The starting design is a nanobody directed at the bacterial chemotaxis protein CheW. Residues are numbered sequentially along each chain, not by an antibody scheme.

Target sequence: MTDEKKSAEIVQLVVAELSREEYGIPITQVQEIIKIPEITRIPNMPEFIEGVINLRGKIIPIIDLRKRFKLTQKQKDEEARIVITTIGGQPVGLVADSVSEVIRLSAEAIDPVPSVISHINSEYLSGVGKLDKRIIILLNMEKVLNDLEKNSLRRIERETTAETESNG

Starting nanobody: QVQLQESGGGLVQAGGSLRLSCAASGNPDAFYLMGWYRQAPGKEREFVAAIMDDGFRLYADSVKGRFTISRDNAKNTVYLQMNSLKPEDTAVYYCASGLTGYWGQGTQVTVSS

Computed backbone of the complex, before any changes:
Amino acid sequence: MTDEKKSAEIVQLVVAELSREEYGIPITQVQEIIKIPEITRIPNMPEFIEGVINLRGKIIPIIDLRKRFKLTQKQKDEEARIVITTIGGQPVGLVADSVSEVIRLSAEAIDPVPSVISHINSEYLSGVGKLDKRIIILLNMEKVLNDLEKNSLRRIERETTAETESNG
Amino acid sequence: QVQLQESGGGLVQAGGSLRLSCAASGNPDAFYLMGWYRQAPGKEREFVAAIMDDGFRLYADSVKGRFTISRDNAKNTVYLQMNSLKPEDTAVYYCASGLTGYWGQGTQVTVSS
């Protein structure tokens, strides 16, 4: 008997759909799942940044994952959701086509990202989970944005919060 | 301050049903997203179901089709209807505000074979 852990450790993932593929976000990194409210656009930001929302007095930047992953764009419908996660210690909203369920996966069912999923930069991903016949692509929240982009979101939050408080 | 009080747990035969209730009081923001977690002996707490104030429902795959979450906003109460219960559903069930927010002290559900 060594330092080997029991193989039955279970992780739970919120399943979000983007372009017919299923993406998993560890439930411990998800704060809320909301309908898409009116988003306030911020000029001169990267295309994948939709803008910000005011969620109960907190300004949260919103990222369009289809744009971030350079997927085909589609018109958002009533099933679209924003998944509020934590990136770099800050709440960030991620637009998804839909959110369907929370699944359980054994850590042993999670493999490294295969090269066949090369249309997405593999550093955005932490692995690939297998569940029956489904492939669940696990997002790496700390890598979906680089350090410069994270700093830009913190600046947006500070500047937008200051404007909201003075107008409010 | 949010206070969550679970009730409705008990002992039931496999295949049976129970209905859990969670009365919430305090901060109105506690009613935007409410849900249920459970913890079996020796295991980590796991997500069961959640419901938003607009009716959006989210379920763990292990309970989908057997459990139904609902809410009564006038009473600030969330319900979990548990049907077709299995011994592996045995756990302490915790009501929660938000997916990772506050939760109560829990109610025991025991499913015997």

The nanobody lies against a surface made mostly of strands. Its Y59 and D61 form backbone hydrogen bonds with target V102, while its framework residue F47 covers target I27 and V102 and hydrogen-bonds to Q12. Binder E46 and K64 form salt bridges with target R104 and E101, respectively.

In CDR2, M52 rests on target I33 and I34, D54 on target K35, F56 on target R81 and V99, and L58 on target E101 and V102. In CDR1, D29 and Y32 meet target R56, and L33 meets target E32. In CDR3, L99 sits against target V30 and I33.

All structures here, and every gain or loss in binding, come from computation and have not been checked by experiment.

## Variant 1: Y32F

Y32F is predicted to be neutral. In CDR1, the tyrosine leans on target R56, whereas phenylalanine, lacking the hydroxyl, only grazes target E32. Giving up the arginine contact at no clear cost suggests that it contributes little. The starting design remains the best design so far.

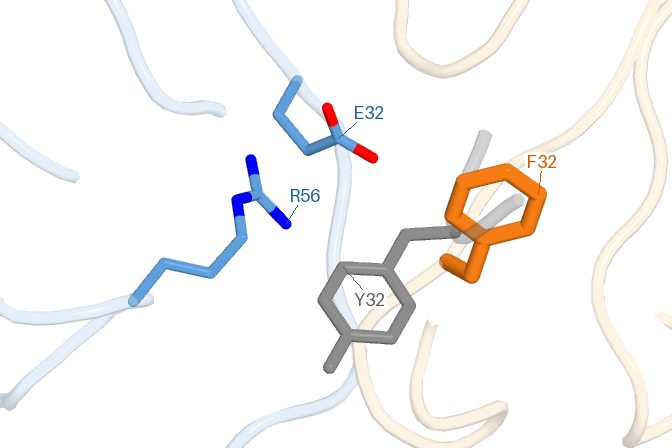
Y32F beside target E32 and R56, with the old side chain in gray, the new one in orange and target residues in blue. Throughout, dashed lines are the polar contacts of just the one model drawn; only those that persist from model to model count as bonds in the text.

## Variant 2: Y59I

With Y59I, predicted affinity is lower. This CDR2 position binds target V102 through its backbone, and isoleucine keeps that hydrogen bond. Binder S62 even gains a contact with target R104, so the contacts do not explain the loss. The tyrosine may help support the nanobody's own structure here, and it stays.

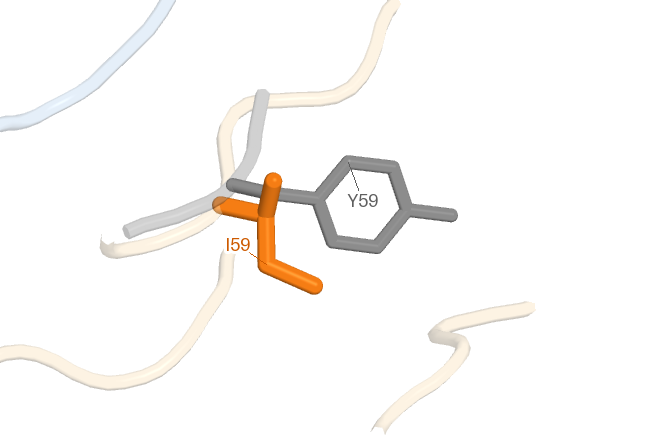
Y59I, with no target residue near enough to be drawn.

## Variant 3: Y32F/D54L

Y32F/D54L is predicted to be very harmful. The variant cannot be placed reliably on the target, so its contacts are unknown. Because Y32F alone was neutral, suspicion falls on D54L, which replaces a negative charge beside target K35 with a hydrophobic group. Neither mutation is kept.

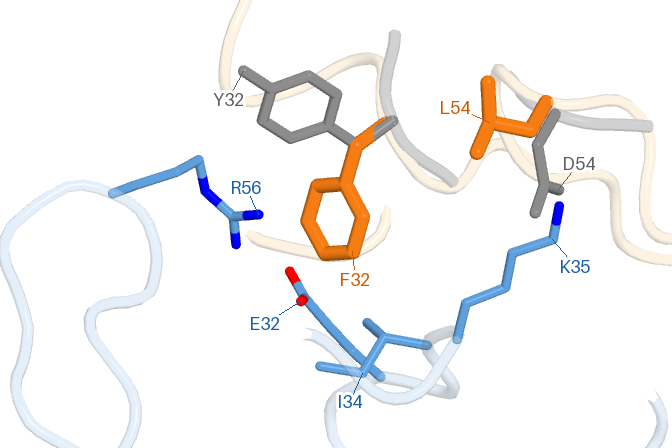
Y32F/D54L laid onto the earlier design's pose, near target E32, I34, K35 and R56.

## Variant 4: L58N/Y59N

Predicted binding is weaker for L58N/Y59N. The nanobody takes up a different pose: N58 meets target I135 instead of E101 and V102, and position 59 loses its backbone bond to target V102. Two small polar residues may be unable to hold this stretch of CDR2 against the target strand, though their effects cannot be separated. Both are discarded.

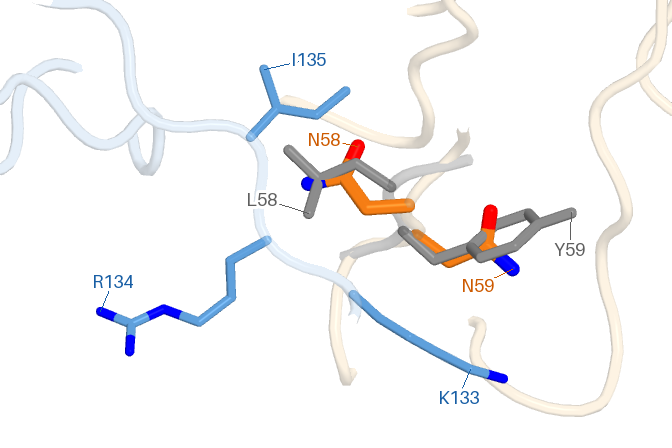
L58N/Y59N near target K133, R134 and I135, with the old binder laid onto the new pose.

## Variant 5: D54N/T100I

D54N/T100I is far inferior by the score, and no dependable binding arrangement emerges. Asparagine keeps roughly the shape of D54 but removes its charge next to target K35. In CDR3, isoleucine adds bulk where T100 only brushed target I27, T28 and V30. Either mutation could be responsible, and neither is carried forward.

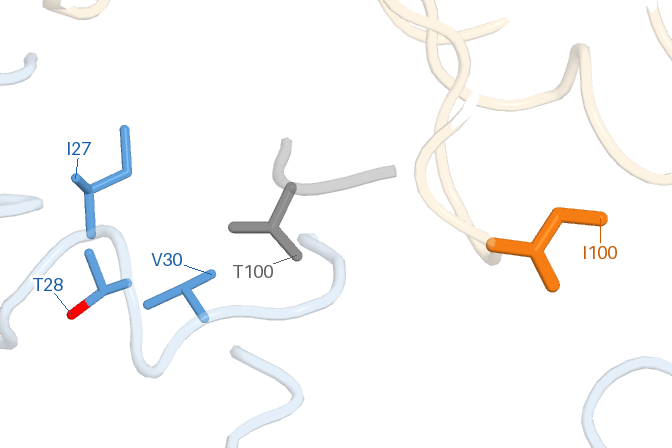
T100I near target I27, T28 and V30, with the variant laid onto the earlier design's pose.

## Variant 6: D54G

D54G is predicted to be strongly deleterious. The aspartate lay against target K35, and glycine makes no lasting contact in its place. With the position now changed alone, the simplest inference is that a carboxylate is valuable beside this lysine, which also fits the variants carrying leucine and asparagine. Glycine may additionally loosen the loop. D54 stays.

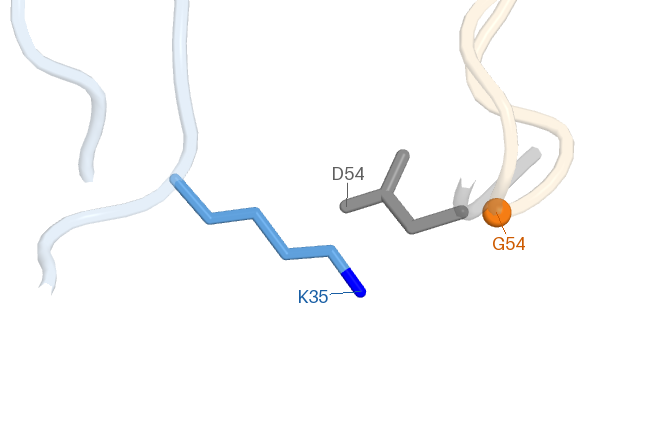
D54G next to target K35.

## Variant 7: F56L/L99R

For F56L/L99R, predicted affinity is much lower. The modelled placement is too uncertain to read contacts from. F56L removes the ring that lay on target R81 and V99, and L99R brings a charge to the hydrophobic patch of target V30 and I33. Both are plausible liabilities, and the pair is dropped.

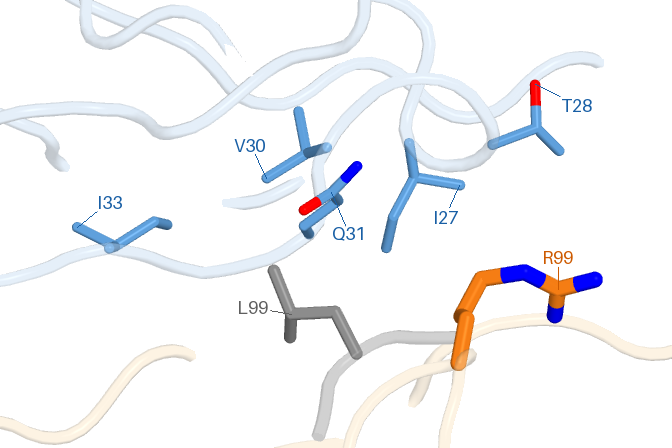
L99R near target I27, T28, V30, Q31 and I33, with the variant laid onto the earlier design's pose.

## Variant 8: L58F

L58F is predicted to be very harmful, leaving the nanobody without a convincing pose. The leucine sat against target E101 and V102, right beside the backbone pairing between the two proteins. A larger, rigid ring may not fit there without disturbing that pairing, so L58 is retained.

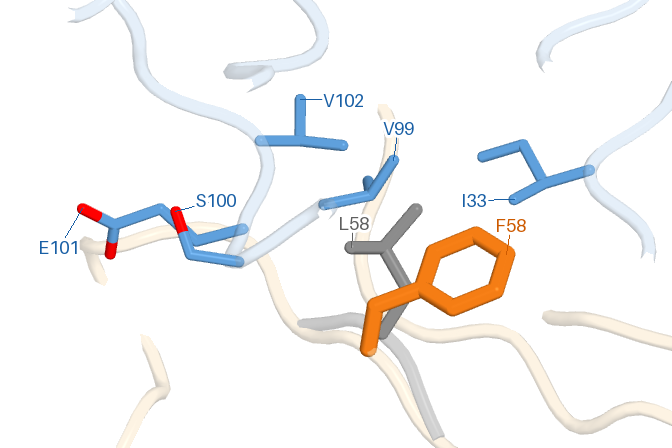
L58F laid onto the earlier design's pose, near target I33 and V99 through V102.

## Variant 9: F56L

F56L on its own gives weaker predicted binding. Leucine still touches target R81 but no longer reaches target V99, and binder L58 loses its contact with target E101. The broad phenyl ring appears better able to span the arginine and the valine, and it is kept. This loss is smaller than with F56L/L99R, suggesting that the arginine in CDR3 added harm of its own.

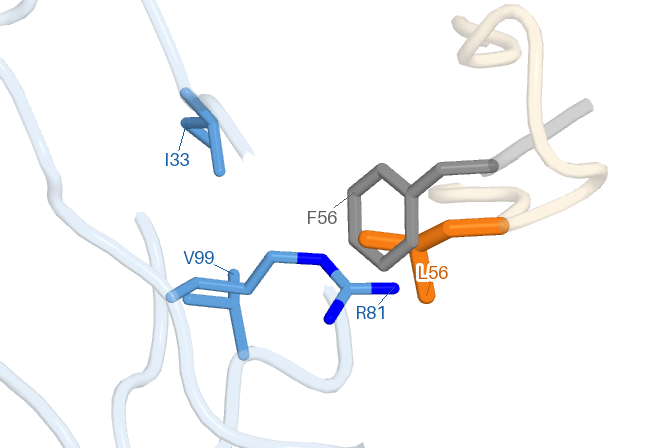
F56L beside target I33, R81 and V99.

## Variant 10: Y32L/L58Y

Y32L/L58Y is inferior by the score. L32 only skims target E32, L55 and R56, while Y58 lies on target V99 rather than E101 and V102. Binder M52 also loses target I33, and binder F56 loses target R81. These shifts in CDR2 fit the idea that a ring at position 58 crowds its surroundings, although Y32L may share the blame. The starting design is still the best design so far.

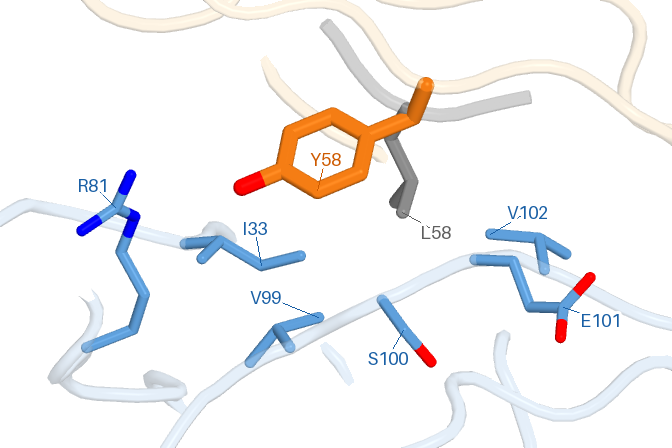
L58Y near target I33, R81 and V99 through V102.

## Variant 11: L99F/T100G

L99F/T100G is predicted to be beneficial. Where the leucine touched target V30 and I33, F99 lies across target I27, V30 and Q31. Binder G100 gives up the threonine's faint contacts. The ring probably covers this largely hydrophobic patch more fully, and glycine may give it room to settle, but this variant cannot divide the credit. It becomes the best design so far.

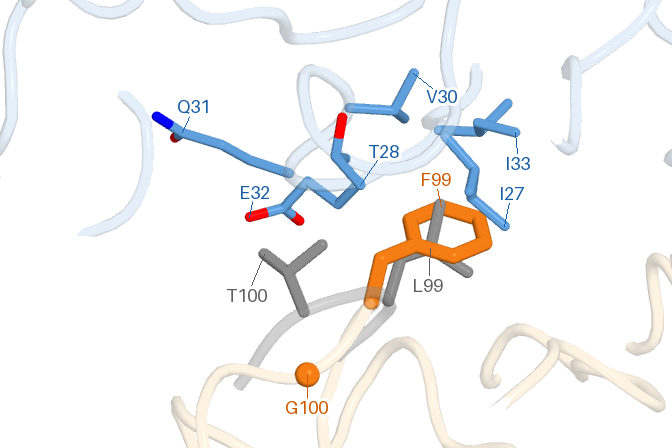
L99F/T100G beside target I27, T28 and V30 through I33.

## Variant 12: F31L/Y32A

Adding F31L/Y32A makes predicted binding stronger. Position 31 has no persistent contact with the target before or after, and A32 gives up the tyrosine's contact with target R56. The gains appear in CDR2, where D54 forms a salt bridge with target R81 and L58 reaches target V99. A less bulky CDR1 may let the nanobody seat itself better, though the contacts do not show which mutation matters. Both are carried into the new best design so far.

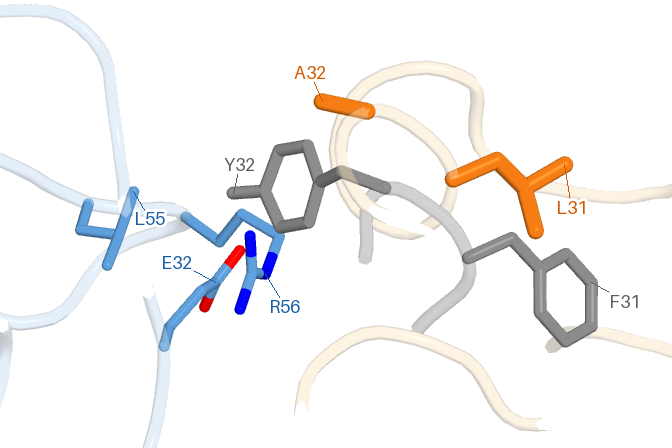
F31L/Y32A near target E32, L55 and R56.

## Variant 13: F56L/F99L

F56L/F99L lowers predicted affinity. In the best design so far, F99 spans target I27 and V30 through I33. Leucine keeps the backbone hydrogen bond to target Q31 but otherwise reaches only target V30 and I33. In CDR2, L56 again loses target V99, and L58 slips off target E101 and V102. F56L was already unfavorable alone, so the cost of F99L is uncertain. Both phenylalanines stay.

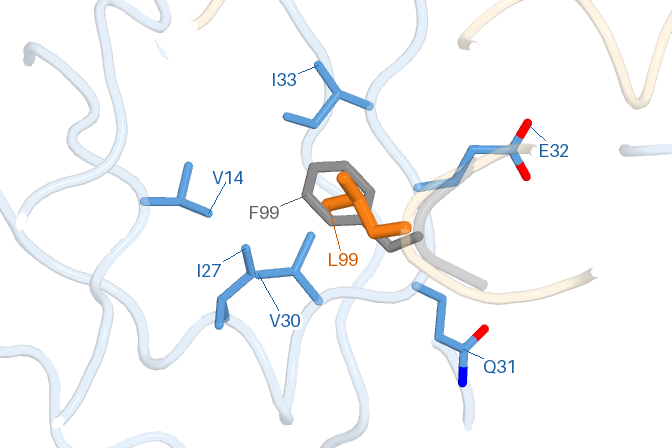
F99L near target V14, I27 and V30 through I33.

## Variant 14: A30S/G101S

A30S/G101S is predicted to be harmless but brings no clear gain. In CDR1, S30 grazes target R56 just as alanine did, and CDR3 position 101 stays out of regular contact. The new hydroxyls seem to find no useful partner, and the mutations are not kept.

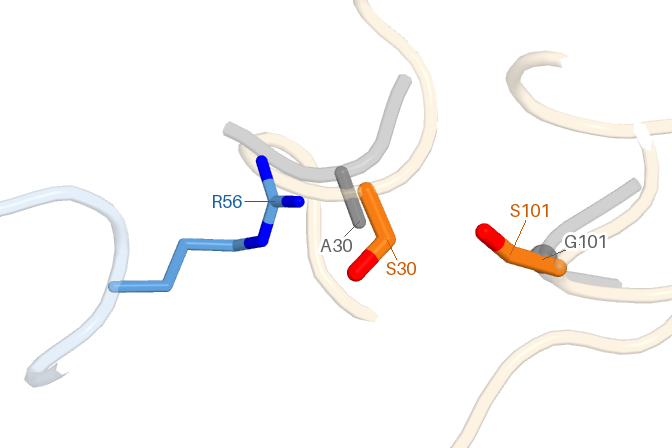
A30S/G101S with target R56.

## Variant 15: L33V

L33V is predicted to be helpful. In the best design so far, this CDR1 leucine touches target I33; the shorter valine meets target E32 instead. Binder D29 trades its earlier contacts with target R56 for a salt bridge to it. Binder D54 gains a hydrogen bond to the backbone of target K35, and binder R45 gains a backbone hydrogen bond with target Q12, while M52 loses target I34. The smaller side chain may allow a shift that favors these polar interactions. L33V is kept.

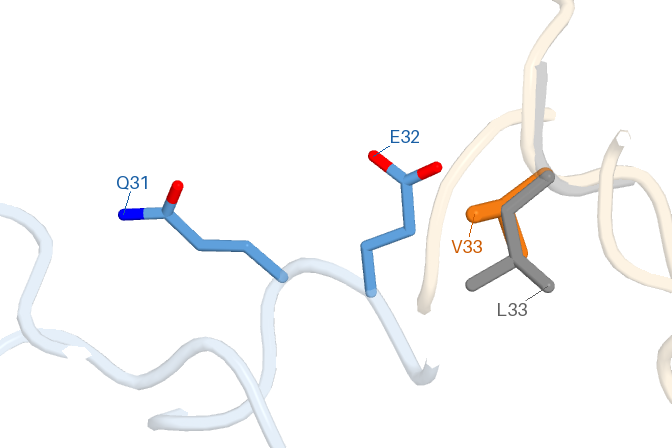
L33V beside target Q31 and E32, with the old binder laid onto the new pose.

## The resulting design

The best design overall carries F31L/Y32A/L33V/L99F/T100G. It is far superior to the start by the score, and its interface is modelled with confidence.

Final sequence: QVQLQESGGGLVQAGGSLRLSCAASGNPDALAVMGWYRQAPGKEREFVAAIMDDGFRLYADSVKGRFTISRDNAKNTVYLQMNSLKPEDTAVYYCASGFGGYWGQGTQVTVSS

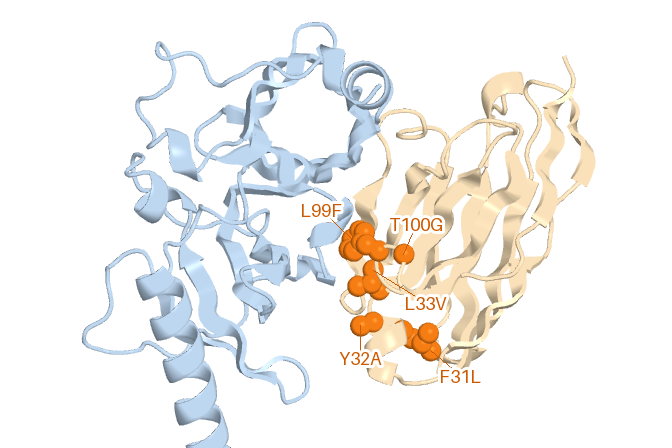
The final complex, with the target in pale blue, the binder in pale orange and side chains that differ from the start as orange spheres.

## What CheW wants from a binder

The predictions favor a binder that pairs its backbone with target V102 through positions 59 and 61, with tyrosine preferred at 59. Framework F47 covers target I27 and V102, and E46 and K64 complement target R104 and E101, although these three residues were never varied.

In CDR2, the models favor aspartate at 54 near target K35 and R81, an aromatic ring at 56 over target R81 and V99, and leucine at 58 against target E101 and V102. In CDR3, they favor phenylalanine at 99, together with glycine at 100, on the patch around target I27 and V30. CDR1 fares best with the smaller set of L31, A32 and V33, while D29 pairs with target R56.

The predictions argue against removing the acid at 54, shrinking the ring at 56 or placing a ring at 58. With less certainty, they also disfavor asparagines at 58 and 59 and a positive charge at 99.